Mutating a helical minibinder against a Flavobacterium lipocalin-like protein

The target is a lipocalin-like domain-containing protein from Flavobacterium branchiophilum, possibly a single domain of it: MTFKNLFLIGLGMLFFSCTPSKPIEEAKINGYWEIQNVVLPDGSEKGYKVNESIDYFEIKNHKGFRKKVHPQLDGSYLVSDDFEDVKVIQQSGKSYLVYPKTKDTVKEEILQASEHFLVLKDAKGFEYQYNRQEPYSKK

The starting binder has 89 residues: SEEERRAERELIRELAEELLEAIEEEIEQLERQIAESGGGDPQAKIKLRWFKRQYERYKQRFARYFENAGDGELDPAEVLELIAQFRAR

The two are predicted to dock like this:
Amino acid sequence: MTFKNLFLIGLGMLFFSCTPSKPIEEAKINGYWEIQNVVLPDGSEKGYKVNESIDYFEIKNHKGFRKKVHPQLDGSYLVSDDFEDVKVIQQSGKSYLVYPKTKDTVKEEILQASEHFLVLKDAKGFEYQYNRQEPYSKK
Amino acid sequence: SEEERRAERELIRELAEELLEAIEEEIEQLERQIAESGGGDPQAKIKLRWFKRQYERYKQRFARYFENAGDGELDPAEVLELIAQFRAR
């Protein structure tokens, strides 16, 4: 009895000890994001106050766009004409946002995409930390 | 002229205070609504977070305008339009 119980507990603990890294859920990238903080390559941080514009992602089937939007008092967003095409790719077990129409094909690693947080890392090692902004429904 | 610029800044100050007060009243109303629901009104909570962020955005925008001696991004017509849009909702 004791050996069987120890084996079952041990098997469960081994399973949890070998958990893989969380895959990036592409759908979690979508929506509205306000920059909160930037971690520089030297480990120092730059916090952000409130911003008049925020980022909006709309991605389906690994392709879409990113653009700046301006939240309005009535709950709507003014949309700028500036947006960038974006692709989501996986490479070497990591997920990336790729901006194919930029001059150097800018690429950002997606470190986290969750209900409330988006974390992106650029090629220079800057880590951008965003909080999701929830739109409200005008009803 | 300097007199015209001073008058414009004074007008923007008055309009900015009116806008921030109007947003603050909406925030207070939402807080009462949430309290009356015992904290169980998720739509009111989302709306409250939205208006709190908007309050801070406009407060920061106005502060930058006045710190820069009126250099930049505001005029009275823009602030008046914001007030009108807010009142019409």
């Amino acid at each position: 009895m004791t050996f069987k119980n120890l084996f079952l507990i041990g098997l469960g603990m081994l399973f949890f000890s070998c958990t893989p890294s969380k895959p990036i859920e592409e759908a979690k990238i979508n929506g509205y994001w306000e920059i909160q903080n930037v971690v520089l390559p030297d480990g120092s941080e730059k916090g952000y106050k409130v911003n008049e514009s925020i980022d909006y992602f709309e991605i389906k089937n690994h392709k879409g766009f990113r653009k700046k939007v301006h939240p309005q008092l009535d709950g709507s967003y003014l949309v700028s004409d500036d947006f960038e095409d974006v692709k989501v790719i996986q490479q070497s077990g990591k997920s990336y946002l790729v901006y194919p129409k930029t001059k150097d094909t800018v690429k950002e690693e997606i470190l986290q995409a969750s209900e409330h947080f988006l974390v992106l890392k650029d090629a220079k090692g800057f880590e951008y930390q965003y909080n999701r902004q929830e739109p409200y429904s005008k009803k | 002229s300097e007199e015209e610029r001073r008058a414009e800044r004074e007008l923007i100050r008055e309009l900015a205070e009116e806008l921030l007060e109007a947003i603050e009243e909406e925030i207070e109303q939402l807080e009462r609504q949430i309290a009356e629901s015992g904290g169980g009104d998720p739509q009111a909570k989302i709306k409250l977070r939205w208006f709190k962020r908007q309050y801070e955005r406009y407060k920061q925008r106005f502060a930058r305008y006045f710190e820069n001696a009126g250099d930049g991004e505001l005029d009275p017509a823009e602030v008046l339009e914001l007030i009108a849009q807010f009142r019409a909702r």

The site combines target strand residues, including Glu34, Pro71 and Gln72, with loops carrying Lys49 to Glu52, Leu73, and Gln133 to Lys138. The binder meets it mainly through helix 2, whose arginines face target glutamates and whose aromatic residues lie against Pro71, Leu73 and Tyr136. All structures and binding effects described here are computed, and none was measured.

The first design, R61K, leaves predicted binding about the same. The binder's Arg61 rests against target Glu52, which the shorter lysine only grazes, though it keeps the positive charge. The mutation is not retained.

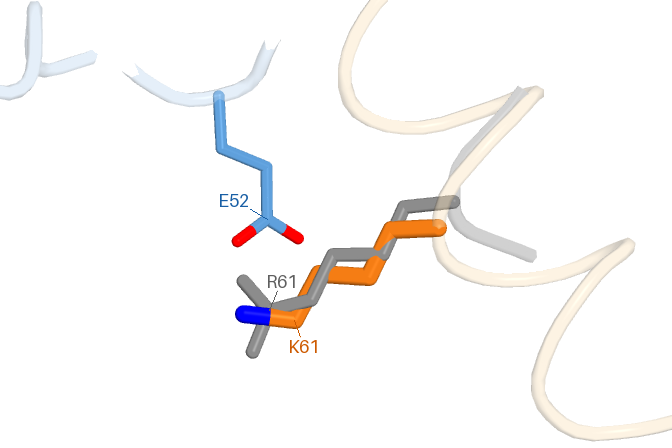
R61K beside target Glu52, with the old side chain gray, the new one orange and target residues blue. Only one of the repeated predictions is pictured each time, with dashes for its possible hydrogen bonds; the text follows the consensus of the predictions, so the two can differ.

With E73K, predicted binding is again essentially unchanged. Neither side chain at this binder loop position makes lasting contact with the target. Binder Gln54 loses its hydrogen bond to the target's Gln72 backbone at no evident cost, and the starting design stands.

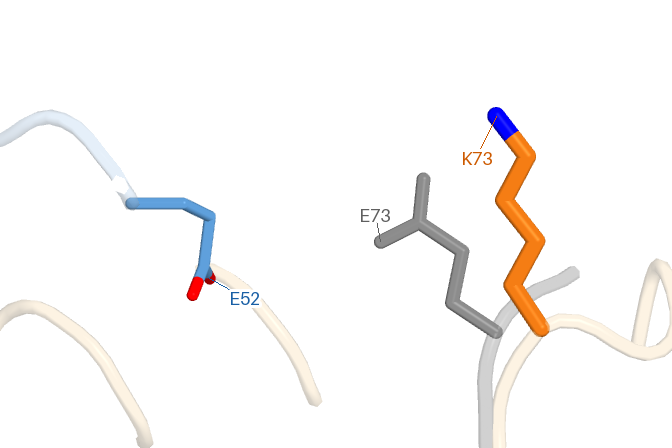
E73K, shown with target Glu52.

K47Y with F51M is predicted to weaken binding greatly. In helix 2, Lys47 lies against target Tyr136, and Phe51 spans Leu73 and Tyr136. Replacing that ring with flexible methionine may loosen the fit, or the new tyrosine may crowd it, but the variant cannot be placed reliably. Both are discarded.

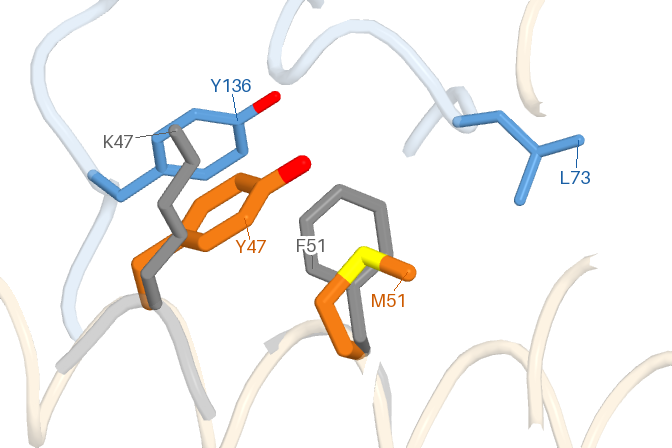
K47Y and F51M overlaid on the earlier pose, with target Leu73 and Tyr136.

L80E with F86S, both in helix 3, is predicted to strengthen binding. Position 80 has no lasting target contact before or after, and serine only brushes the target Leu73 that Phe86 covered. Helix 2 adjusts: Trp50 and Tyr58 gain hydrogen bonds to the target backbone at Leu73 and Pro71, respectively, while Gln54 loses its bond to Pro71 and Phe51 leaves Tyr136. This resettling may explain the gain, which cannot be assigned to either mutation. The pair becomes the best design so far.

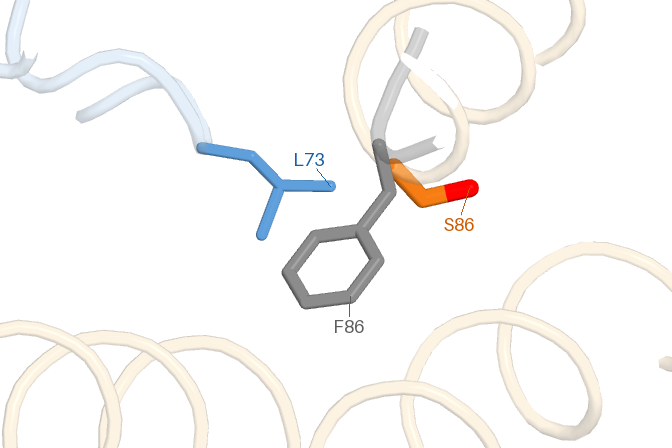
F86S beside target Leu73.

Predicted binding is much weaker with L19K and A88F, which are dropped. Leu19 in helix 1 sits at the edge of target Leu73, and the backbone of Ala88 in helix 3 hydrogen bonds to target Lys138. A charge near a hydrophobic patch or a bulky terminal ring could be responsible, but the model gives no dependable arrangement.

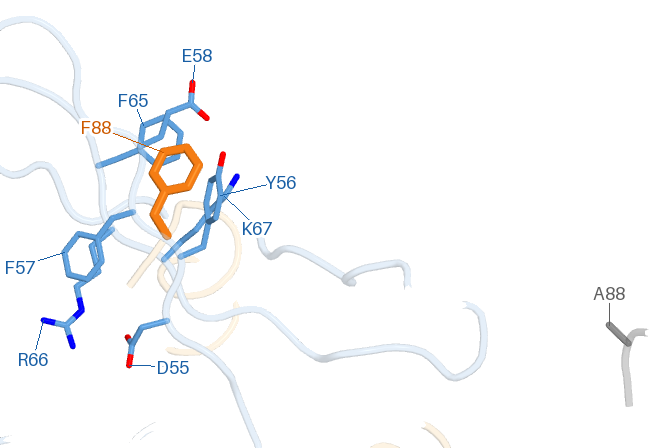
A88F overlaid on the earlier pose, with target residues including Tyr56, Phe57 and Phe65.

R53M with R57K greatly weakens predicted binding and is set aside. Both helix 2 arginines form salt bridges with target Glu34, and they hydrogen bond to the target backbone at Lys49 and Asn51, respectively. Methionine has no charge, and lysine lacks arginine's broad array of hydrogen bond donors. The variant's position is uncertain, plausibly because this network is disrupted.

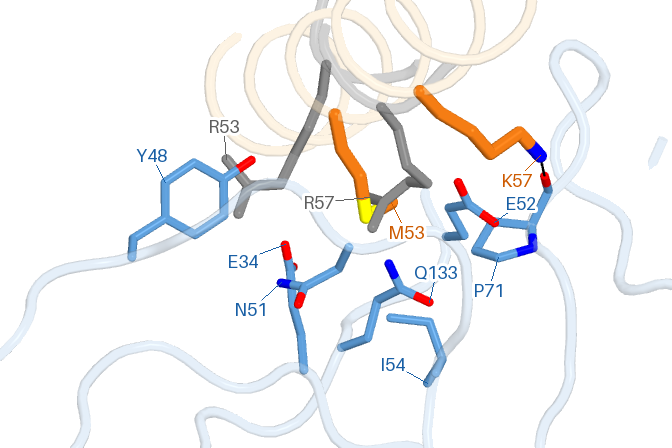
R53M and R57K, with target residues including Glu34, Asn51 and Glu52.

W50Y is predicted to weaken binding sharply and is not kept. The binder's Trp50 nestles among target Pro71, Leu73, Gly75, Gln133 and Tyr136, hydrogen bonding to the Gln72 and Leu73 backbone. The smaller ring may fill this space less well in the present design, although no trustworthy complex emerges to show it.

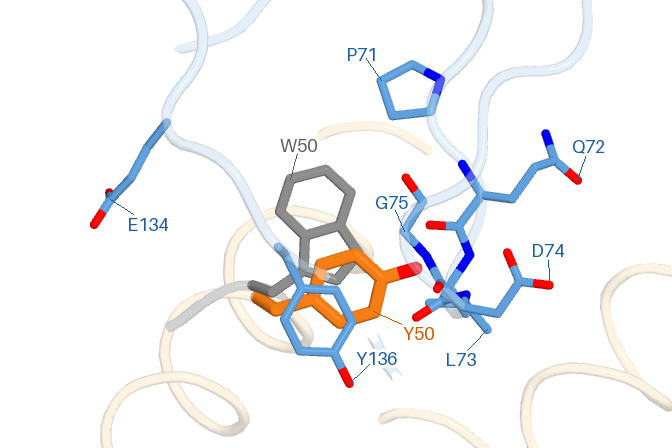
W50Y overlaid on the earlier pose, with target Pro71 to Gly75, Glu134 and Tyr136.

For R57N with S86W, predicted binding is far weaker, and the binder has no well-defined placement. Asparagine lacks the charge and reach with which Arg57 engages target Glu34, while tryptophan adds considerable bulk where Ser86 skims target Leu73. Either could contribute, and neither is retained.

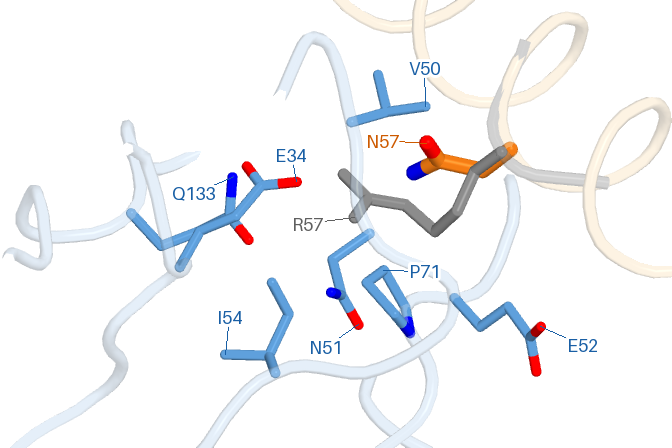
R57N overlaid on the earlier pose, with target residues including Glu34, Asn51 and Pro71.

Combining W50Y with R64N also makes predicted binding much weaker, with no reliable docking. Asparagine cannot reproduce the salt bridge from helix 2's Arg64 to target Glu52, but W50Y alone already had a large effect, so little is learned about position 64. The best design so far is unchanged.

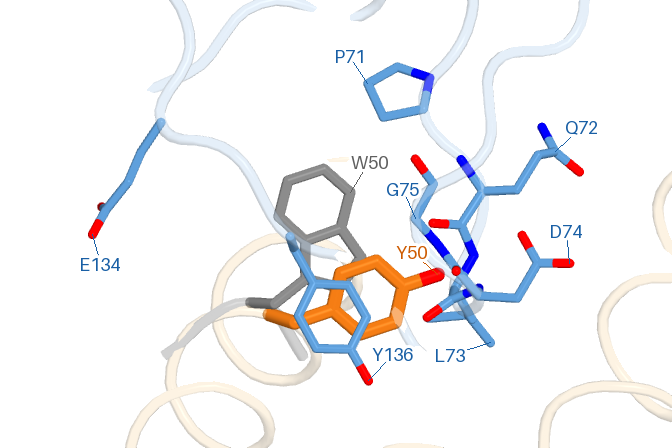
W50Y from the W50Y and R64N pair, overlaid on the earlier pose near target Pro71, Leu73 and Tyr136.

R57S is predicted to weaken binding and is rejected. Serine gives up the salt bridge to target Glu34, the backbone hydrogen bond to Asn51 and the packing against Pro71, remaining only loosely near Val50 to Glu52. Binder Arg53 takes over a bond to Asn51, apparently without compensating fully. This single mutation isolates the value of Arg57.

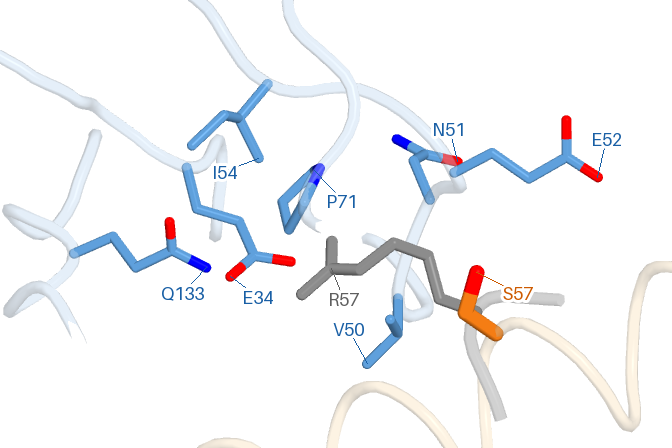
R57S, with target residues including Glu34, Val50, Asn51 and Pro71.

W50Y with S86F makes predicted binding stronger and becomes the best design so far. Tyr50 keeps the hydrogen bond to the target's Gln72 backbone and reaches Tyr77, but gives up tryptophan's contacts with Leu73, which the restored Phe86 now covers. Binder Phe51 returns to target Tyr136, and Gln54 regains its bond to Pro71. Since W50Y fared poorly alongside Ser86, tyrosine seems to need the support of Phe86, perhaps to keep Leu73 buried.

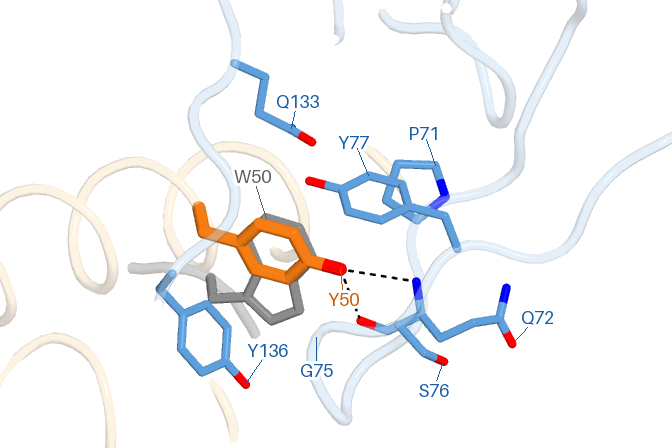
W50Y, with target residues including Pro71, Gln72, Tyr77 and Tyr136.

L82M is predicted to strengthen binding greatly and is carried forward. In helix 3, methionine makes less contact with target Leu73 than leucine did, while binder Gln85 comes to lie against it. The unbranched side chain may let the helix settle more comfortably, though the contacts do little to explain so large a gain.

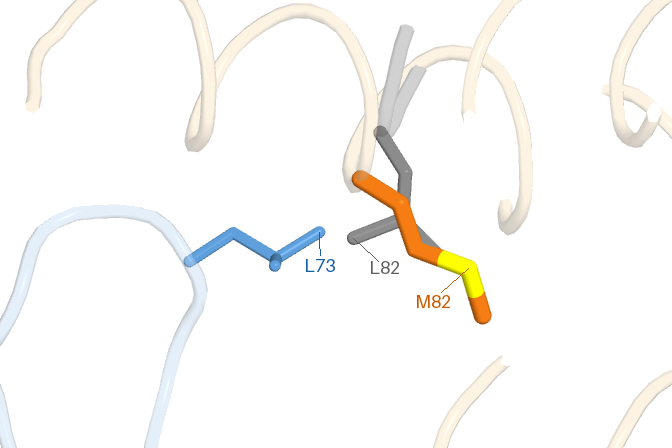
L82M beside target Leu73.

E56K with M82L weakens predicted binding considerably, so neither is kept. Lys56 in helix 2 leans on target Val50 as glutamate did, Leu82 again presses on target Leu73, and binder Arg57 loses contact with target Glu52. Undoing the previous mutation may account for much of the loss, leaving the effect of the charge reversal unresolved.

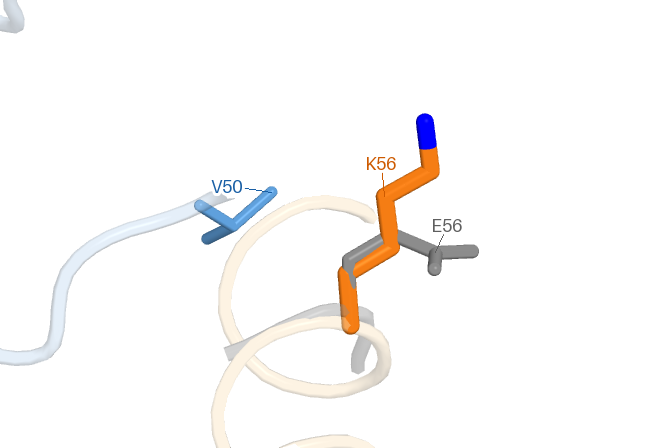
E56K beside target Val50.

With R57E and Y58L, predicted binding is far weaker, and both are discarded. Glutamate puts a negative charge where Arg57 paired with target Glu34, and leucine removes the helix 2 ring resting on target Leu73. Repulsion is a plausible cause, but the modelled complex is too uncertain to confirm it.

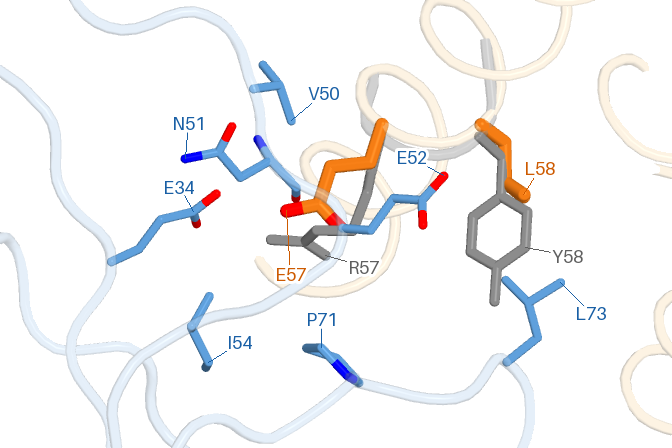
R57E and Y58L overlaid on the earlier pose, with target residues including Glu34, Glu52 and Leu73.

A77E makes no appreciable difference to predicted binding and is not adopted. This helix 3 position has no persistent target contact with either side chain, although binder Gln60 picks up a contact with target Lys49.

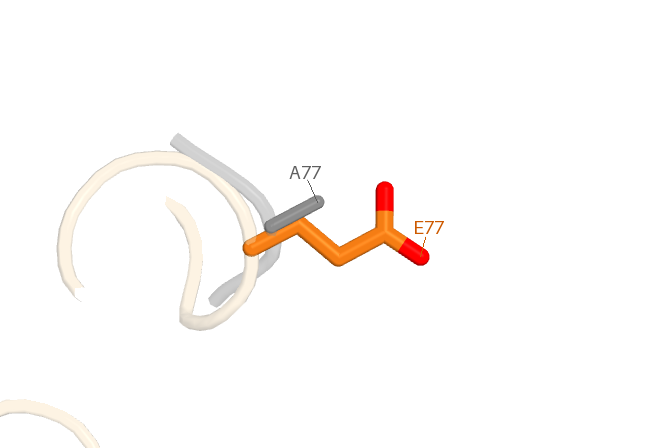
A77E, with no target residue close enough to be drawn.

Y58K with R61K is predicted to weaken binding greatly, leaving the binder's placement unresolved. Tyr58 had covered target Leu73, and Arg61 had formed a salt bridge with target Glu52. R61K was neutral in the starting design, which casts suspicion on the new charge beside Leu73, although the background has since changed. Neither is retained.

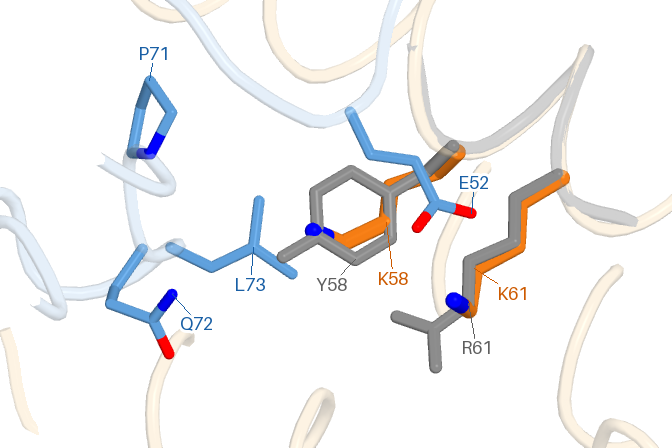
Y58K and R61K overlaid on the earlier pose, with target Glu52, Pro71, Gln72 and Leu73.

The best design overall carries W50Y, L80E and L82M, with Phe86 restored. Its interface is modelled with confidence, and its predicted binding is much stronger than that of the starting design.

The final sequence is: SEEERRAERELIRELAEELLEAIEEEIEQLERQIAESGGGDPQAKIKLRYFKRQYERYKQRFARYFENAGDGELDPAEVEEMIAQFRAR

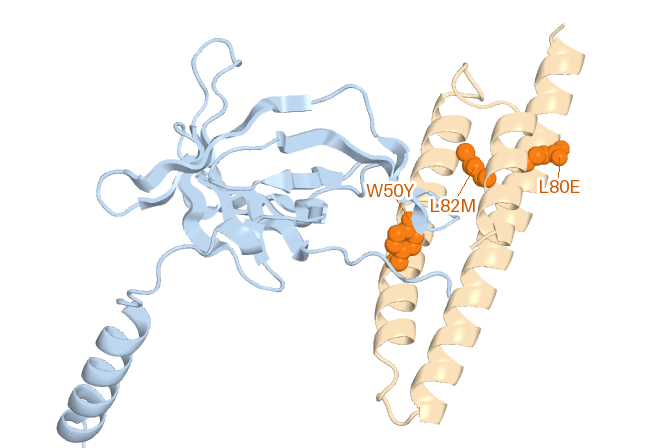
The final complex, with the target pale blue, the binder pale orange and side chains that differ from the start as orange spheres.

The predictions favor a binder that meets this target's acidic residues with arginines and surrounds its Leu73 with nonpolar surface. Arg57 has the clearest support, pairing with target Glu34 and bonding to the Asn51 backbone. Binder Arg53 shares Glu34, Arg61 and Arg64 face Glu52, and Arg49 faces Glu134. Binder position 50 suits an aromatic hydrogen bond donor between target Pro71 and Tyr136, with tyrosine favored only alongside Phe86, while binder Gln54 bonds to the target backbone. Around target Leu73, the favored set is Leu19, Phe51, Tyr58 and Phe86, with methionine rather than leucine at binder position 82. The predictions argue against shortening Arg57 or pairing Tyr50 with Ser86 and, less certainly because those mutations came in pairs, against reversing the charge at position 57 or placing lysine beside the target's Leu73.